Researcher: The target is a rod shape-determining protein, with this sequence: MLGKKKKIHRKKGVNVNGTFIPTSVVRHSSPGHEMNTMSERLYIGIDLGTYQSTVMSSEGVMTTIETVVGKPKDPVARNFLGRDVVFGEDAIKHRLACNLFRPLEHGVAQDDEENLSAAKAFVTHLIENCDPEEYDEVLGVICSPSHISFTDKTNLVSILRGLVNGIMVVSEPFAVAFGLDQIAGSIVVDIGAGTTDIARIYGTFPTDDDQVTIEEAGDWLDHRLMNLINKKYAGAQLTQSMVRRWKEEGSYVGDDSHEFMVDLSVDGKKQNVDIGDLVRLACNELVPHIVEGVKNIVAGADPEYQSVLRNNIILAGGGSLIGGLAERVAQHLADIGDVTVWCAEDPVVRVADGALKLAGAMPDEMYTSIE

The starting design is a 73-residue minibinder: MFDFGSDDEDGLFYLSRSEQLFLANFFEEMVREKRRQGASDAEVRAFIDSLVAHMRRRGFRPAIIERFRREMS

Backbone model:
Amino acid sequence: MLGKKKKIHRKKGVNVNGTFIPTSVVRHSSPGHEMNTMSERLYIGIDLGTYQSTVMSSEGVMTTIETVVGKPKDPVARNFLGRDVVFGEDAIKHRLACNLFRPLEHGVAQDDEENLSAAKAFVTHLIENCDPEEYDEVLGVICSPSHISFTDKTNLVSILRGLVNGIMVVSEPFAVAFGLDQIAGSIVVDIGAGTTDIARIYGTFPTDDDQVTIEEAGDWLDHRLMNLINKKYAGAQLTQSMVRRWKEEGSYVGDDSHEFMVDLSVDGKKQNVDIGDLVRLACNELVPHIVEGVKNIVAGADPEYQSVLRNNIILAGGGSLIGGLAERVAQHLADIGDVTVWCAEDPVVRVADGALKLAGAMPDEMYTSIE
Amino acid sequence: MFDFGSDDEDGLFYLSRSEQLFLANFFEEMVREKRRQGASDAEVRAFIDSLVAHMRRRGFRPAIIERFRREMS
Repeated sequence: MLGKKKKIHRKKGVNVNGTFIPTSVVRHSSPGHEMNTMSERLYIGIDLGTYQSTVMSSEGVMTTIETVVGKPKDPVARNFLGRDVVFGEDAIKHRLACNLFRPLEHGVAQDDEENLSAAKAFVTHLIENCDPEEYDEVLGVICSPSHISFTDKTNLVSILRGLVNGIMVVSEPFAVAFGLDQIAGSIVVDIGAGTTDIARIYGTFPTDDDQVTIEEAGDWLDHRLMNLINKKYAGAQLTQSMVRRWKEEGSYVGDDSHEFMVDLSVDGKKQNVDIGDLVRLACNELVPHIVEGVKNIVAGADPEYQSVLRNNIILAGGGSLIGGLAERVAQHLADIGDVTVWCAEDPVVRVADGALKLAGAMPDEMYTSIE
Repeated sequence: MFDFGSDDEDGLFYLSRSEQLFLANFFEEMVREKRRQGASDAEVRAFIDSLVAHMRRRGFRPAIIERFRREMS
């Protein structure tokens, strides 16, 4: 199961023998008084991802939802659905009745009002899983790619108005490192859908000089695999969604091919074919780009810290699940000295978990108030 | 499935010694930035006191808090 949801049913005032006592009566200076003050604030960690988004709360909620919004195509579809909007798996399940939006695919800086409306609806839906209205103050830490523009931040504030009282935006690689207690010297390689983000973390928050973003990531792999399949099977009828599922199920790197059988439609005729070698070839092509990015990040670091950094390279994001990737990246880095490459466990939640941990660690002055 | 129980023995906000040192250094830079922005000595001291209170609430080691106080005086 994807996660546990814990609902907190606390009201202002103490219910004693069926009689509510006002909170002000309970808040005197006795030792027991402070416990209600600490429970009136909710911290949330938010990973707004292109294909999946995760929210985690200080009260133990964890929810991952596919980042897609469905709106009915017309009034007949609206009556069929019984709703003005559907999210995640429900949107995909009803895709023939809906116009589908992936509102975060190109970030939150889009000037498309319909996409911004879809983004607001999705983020509202995601955060409502944490029951934010049950708390006096909600403070959110949101992870974004290595860079965020002023336009993206303004749209983000607009989306979050009425949902949270304050926000702090942090980089995804830093959130991963902080959640893993790896901030004393590490390189995080976050292999996402649209980008791979590489950051060195040592002694402070990373600056622009500590980070690099490359386009070679999950979407790039999907298109590469589509191209390889189309070259081998002229007339293949593919969607990116089909290829993404095959990549996620069968992704691996290395010199040895493994069988991976799929059903492929070619000119309307179904064939069961082995694409294992094509998956291997596509995934292998990612490795040089990651290696180049890591080498650049190491070379730009203070020489006294280069050995510490290259001996703590952490693969994160959905792309870290590519079989054998850590070993192959380490092999291709061997010319710069001893290296250690490892994968973060449970990469789907690492960003949101790190964001939530940061929320508790940072003083109130780090939050931007939202009114 | 995630298990929050064992990871929060000291609560959601458990911080290792290395994380506490990192944050204390970051808080020092926050104080320096407040001075660069022209805050008065009284405003800077109030800010330092608020950061010390925050570190105490989050269970920072007393030695780390005392080092922070010395560096900022």

How does it sit?

Modeller: Every structure here, and every gain, loss or tie, is a computed estimate rather than a measurement. The binder's first helix lays F22 against target F174, I183 and G203 to F205, while its L23, F26, F27 and M30 cover the target stretch from M362 to M366. Binder E19 forms a salt bridge with target K357, close to target D181. From the second helix, S50 hydrogen-bonds to target E365, and H54 and R58 to the target backbone at A361 and G360. The binder's N-terminal loop adds hydrophobic contacts.

Researcher: Taking the start as the baseline, what does F27L do?

Modeller: The mutant is less likely to bind, by the model. Leucine in this first-helix position still meets target P363, but the binder shifts. Aromatic rings stack well against proline, so the branched side chain is probably a poorer partner.

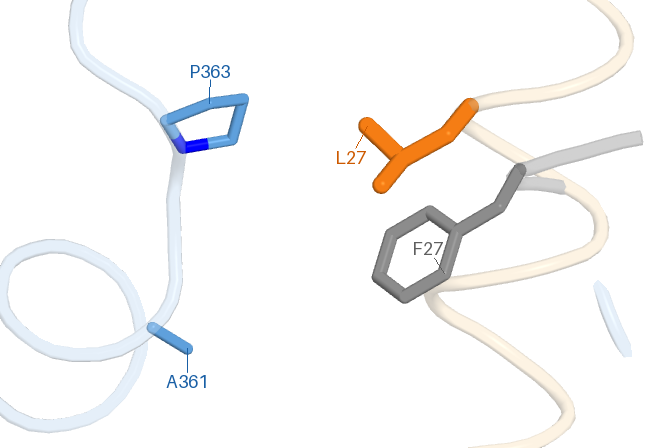
F27L beside target A361 and P363, with the old side chain in gray, the new one in orange and target residues in blue. Each close-up shows one of several predicted models, with close polar atoms joined by dashes; the text goes by what most predictions agree on, which may be fewer bonds.

Researcher: And F4L, in the N-terminal loop?

Modeller: The predicted chance of binding is about the same, so the baseline stays. The phenylalanine rests on target M56, whereas leucine finds no lasting partner. That contact appears dispensable.

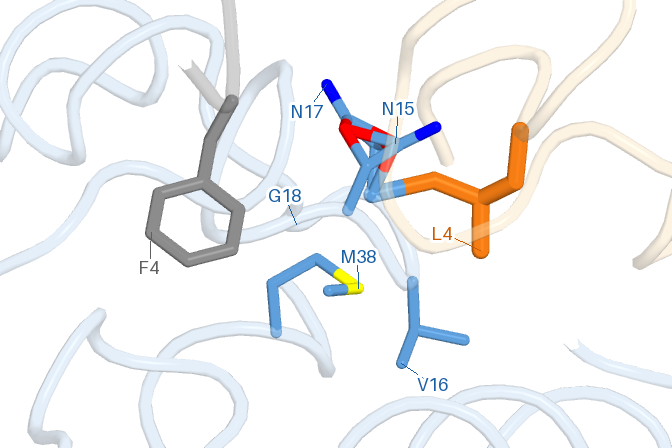
F4L with target N15 to G18 and M38, the old binder overlaid on the new pose.

Researcher: What about F22M?

Modeller: The model rates it less likely to bind. Methionine keeps target I183 and reaches F178, but gives up F174, G203, T204 and F205. A slim, flexible chain probably cannot fill this partly aromatic site as the ring does.

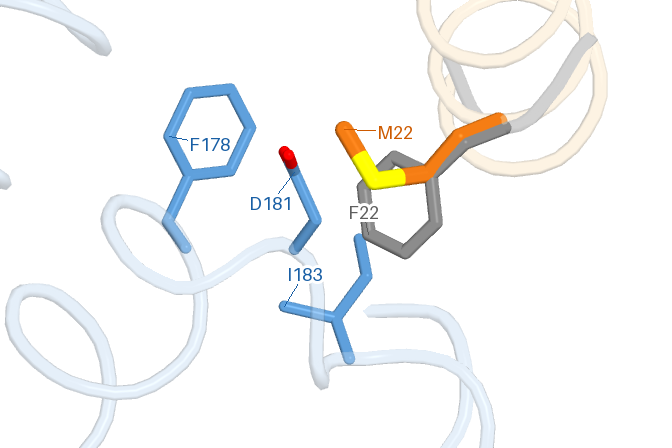
F22M with target F178, D181 and I183, the old binder overlaid on the new pose.

Researcher: How does F27H fare?

Modeller: Binding becomes far less likely in the prediction. Histidine still touches target P363, so the contacts alone don't explain the drop. Its ring is smaller and more polar, which may suit this hydrophobic surface badly.

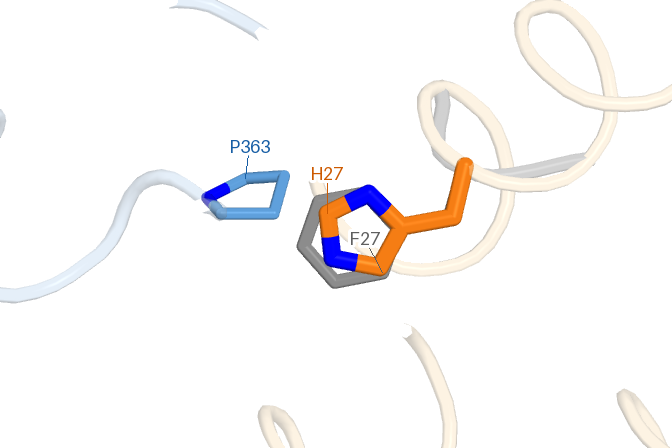
F27H with target P363, the old binder overlaid on the new pose.

Researcher: What happens with F2I?

Modeller: It is a tie, by the model, and is not kept. Binder F2 lies against target M62, D346 and V349, and isoleucine holds none of them. The tip of the loop seems to contribute little.

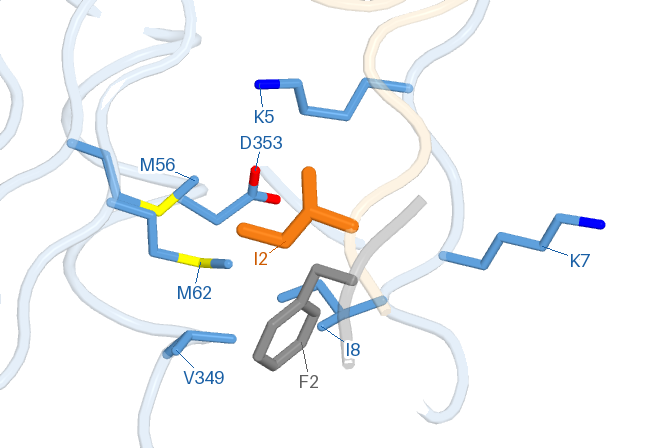
F2I with target residues including M56, M62, V349 and D353, the old binder overlaid on the new pose.

Researcher: And M30Q, on the first helix?

Modeller: This mutant is more likely to bind, by the model, and becomes the baseline. Methionine touches target P363, E365 and M366, while glutamine keeps only M366. As the binder resettles, its F27 also reaches M366. A polar amide may suit the edge of this patch, or the benefit may come from the ring's added contact.

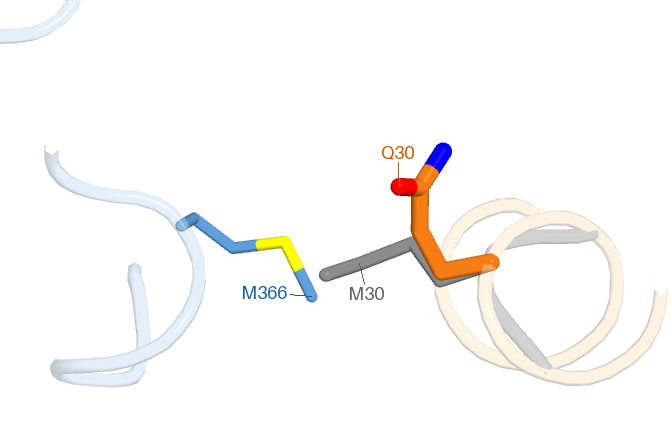
M30Q with target M366, the old binder overlaid on the new pose.

Researcher: What does L12R do to that baseline?

Modeller: It leaves the modelled likelihood of binding essentially unchanged, and L12 stays. In the binder's loop, leucine sits against target S58, L356 and G360; arginine only grazes S58, L356 and K357. A snug hydrophobic fit seems unnecessary here.

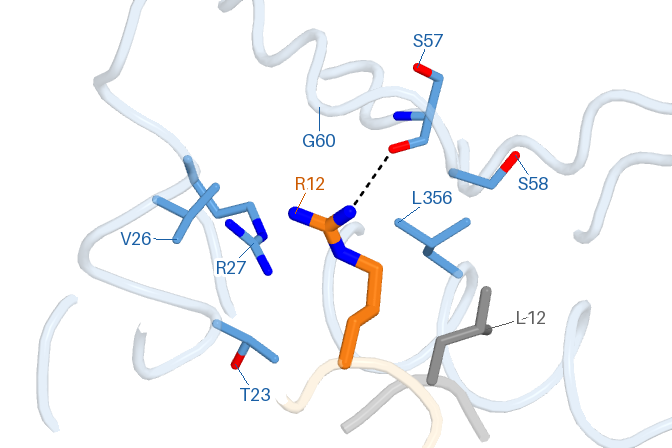
L12R with target residues including S57, S58, G60 and L356.

Researcher: How about E9P?

Modeller: The model finds it neither more nor less likely to bind, so it is set aside. This loop glutamate merely brushes target T23, and proline has no stable contact. Removing the charge and stiffening the backbone has no clear effect.

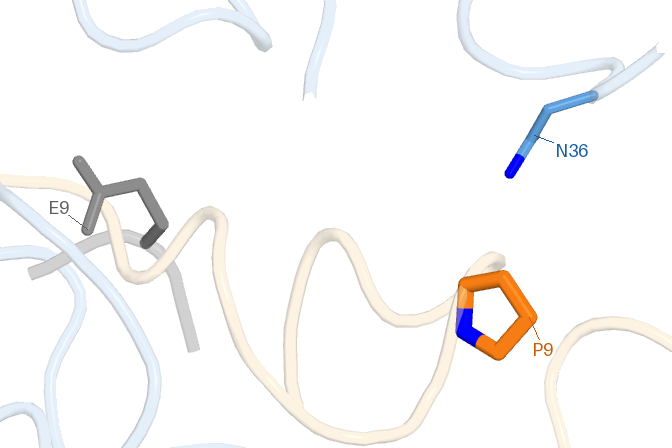
E9P with target N36, the old binder overlaid on the new pose.

Researcher: What comes of F4Y+L15R+F22W?

Modeller: Together they make binding far less likely, by the model. Binder position 4 has no settled contact before or after. In the same loop, L15 touches target F178 and A361, and arginine trades those for a hydrogen bond to the K357 backbone. Tryptophan at 22 gains target F178 and a hydrogen bond to the G203 backbone, but loses T204 and F205. Lost hydrophobic packing may outweigh the new bonds, though no single swap can be blamed.

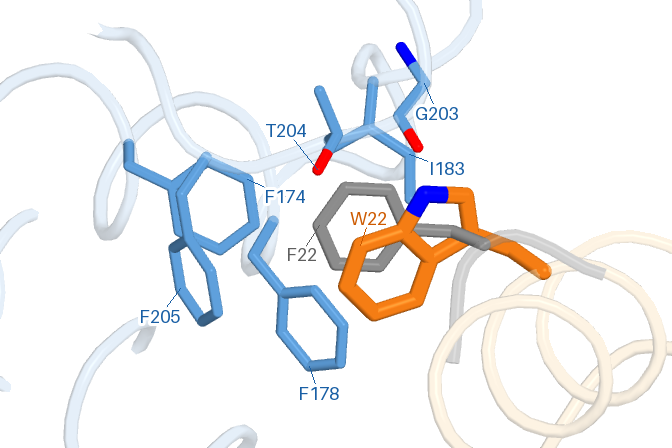
F22W with target F174, F178, I183 and G203 to F205.

Researcher: And R58I, on the second helix?

Modeller: Predicted binding is about as likely as before, and the baseline holds. Arginine's hydrogen bond to the target G360 backbone gives way to isoleucine resting on A361. Either the two contacts are comparable or neither matters much.

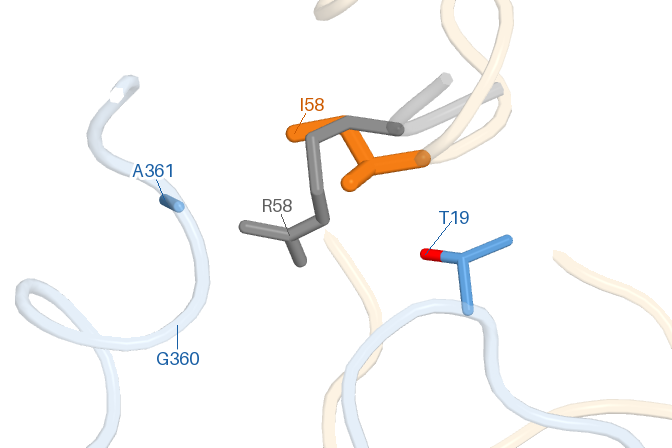
R58I with target T19, G360 and A361.

Researcher: What does the charge reversal E19K do?

Modeller: It makes the design more likely to bind, in the model's estimate, and joins M30Q in the baseline. Glutamate has the salt bridge to target K357, but also sits near the negative D181. Lysine still lies along target F178, D181 and I183, and adds a hydrogen bond to the F178 backbone. That bond and relief from repulsion plausibly outweigh the lost bridge.

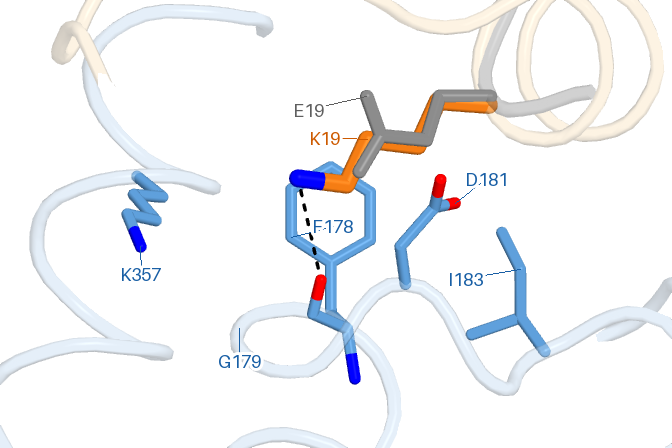
E19K with target F178, G179, D181, I183 and K357.

Researcher: And F27K?

Modeller: The prediction is that it is far less likely to bind. Phenylalanine covers target P363 and M366, and lysine holds neither. Binder F47 and S50 also lose target E365. With the leucine and histidine results, this suggests the site wants a large nonpolar ring and tolerates polarity especially poorly.

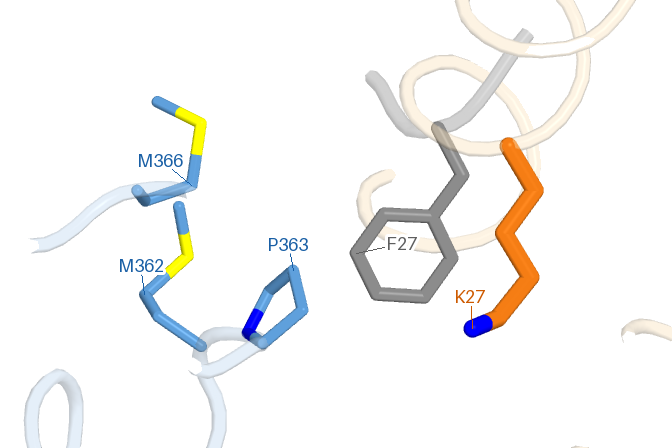
F27K with target M362, P363 and M366.

Researcher: How does F26M+H54Y+R58V come out?

Modeller: The computed chance of binding falls sharply. Methionine at binder position 26 still meets target F205, M362 and M366. Tyrosine at 54 keeps histidine's hydrogen bond to the target A361 backbone and its contacts with M362 and P363. Valine at 58 loses the bond to target G360, but so does the neutral R58I. The contacts don't account for so large a drop, and the swaps cannot be separated.

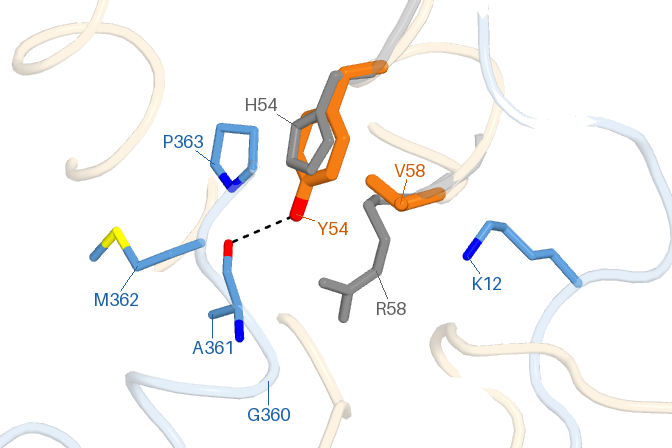
H54Y+R58V with target G360 to P363, the old binder overlaid on the new pose.

Researcher: What about D10N+L12R+R67A?

Modeller: By the model, this mutant is more likely to bind, and all three swaps enter the baseline. Binder positions 10, in the loop, and 67, on the third helix, have no persistent target contact either way. Arginine at 12 keeps target L356 and K357 but lets go of S58. Meanwhile, binder F22 gains target F178 and binder L23 gains A361. Better seating of the first helix might help, though those same contacts also appear with F27K. L12R alone is neutral on an earlier baseline, so the credit stays with the combination.

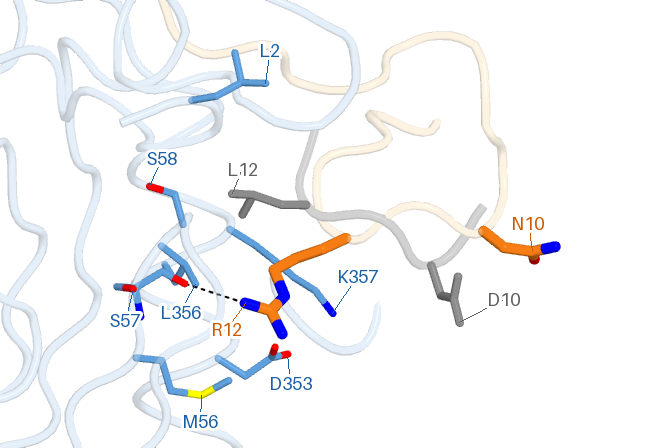
L12R+D10N with target residues including S58, D353, L356 and K357.

Researcher: And F2V+L21I+Q30G?

Modeller: The model sees no real change in the likelihood of binding, so these are not kept. Binder F2 now lies on target Y43 and S58, whereas valine only skims R41, S58 and E59. Position 21, on the first helix, has no firm contact either way. Glycine at 30 loosens the contact with target M366, hinting that glutamine's own packing is not essential, although the swaps could offset one another.

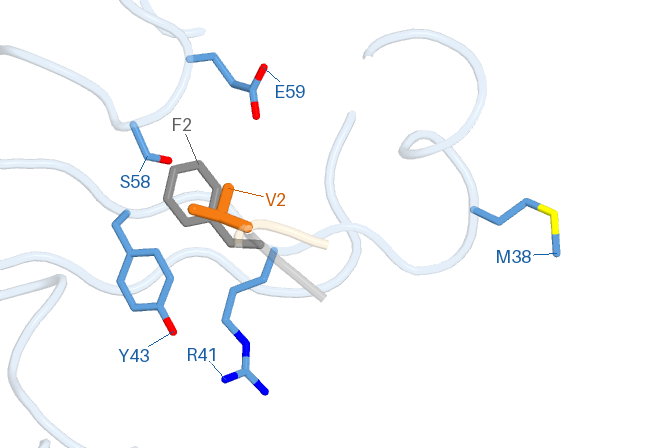
F2V with target M38, R41, Y43, S58 and E59.

Researcher: Which design is best overall?

Modeller: The one carrying D10N+L12R+E19K+M30Q+R67A. By the model, it is far more likely to bind than the start, and its interface is predicted with confidence.

Its sequence is: MFDFGSDDENGRFYLSRSKQLFLANFFEEQVREKRRQGASDAEVRAFIDSLVAHMRRRGFRPAIIEAFRREMS

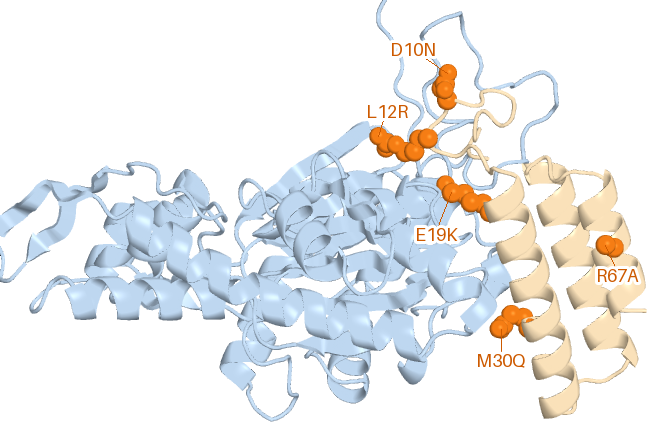
The whole final complex, with the target in pale blue, the binder in pale orange and side chains that differ from the start as orange spheres.

Researcher: So what does this target want from a binder?

Modeller: The predictions favor phenylalanine at binder position 22, against target F174, F178, I183 and F205, and at 27, over target P363 and M366. They prefer lysine to glutamate at 19, beside target D181, and glutamine to methionine at 30. Binder L23 and F26 extend the hydrophobic face, while S50 and H54 supply hydrogen bonds, though none of these is tested alone. Binder positions 2, 4, 9, 12 and 58 tolerate the single swaps tried. The predictions argue against slimming the side chain at 22 or 27, against an acid near target D181, and especially against a polar or charged residue at 27.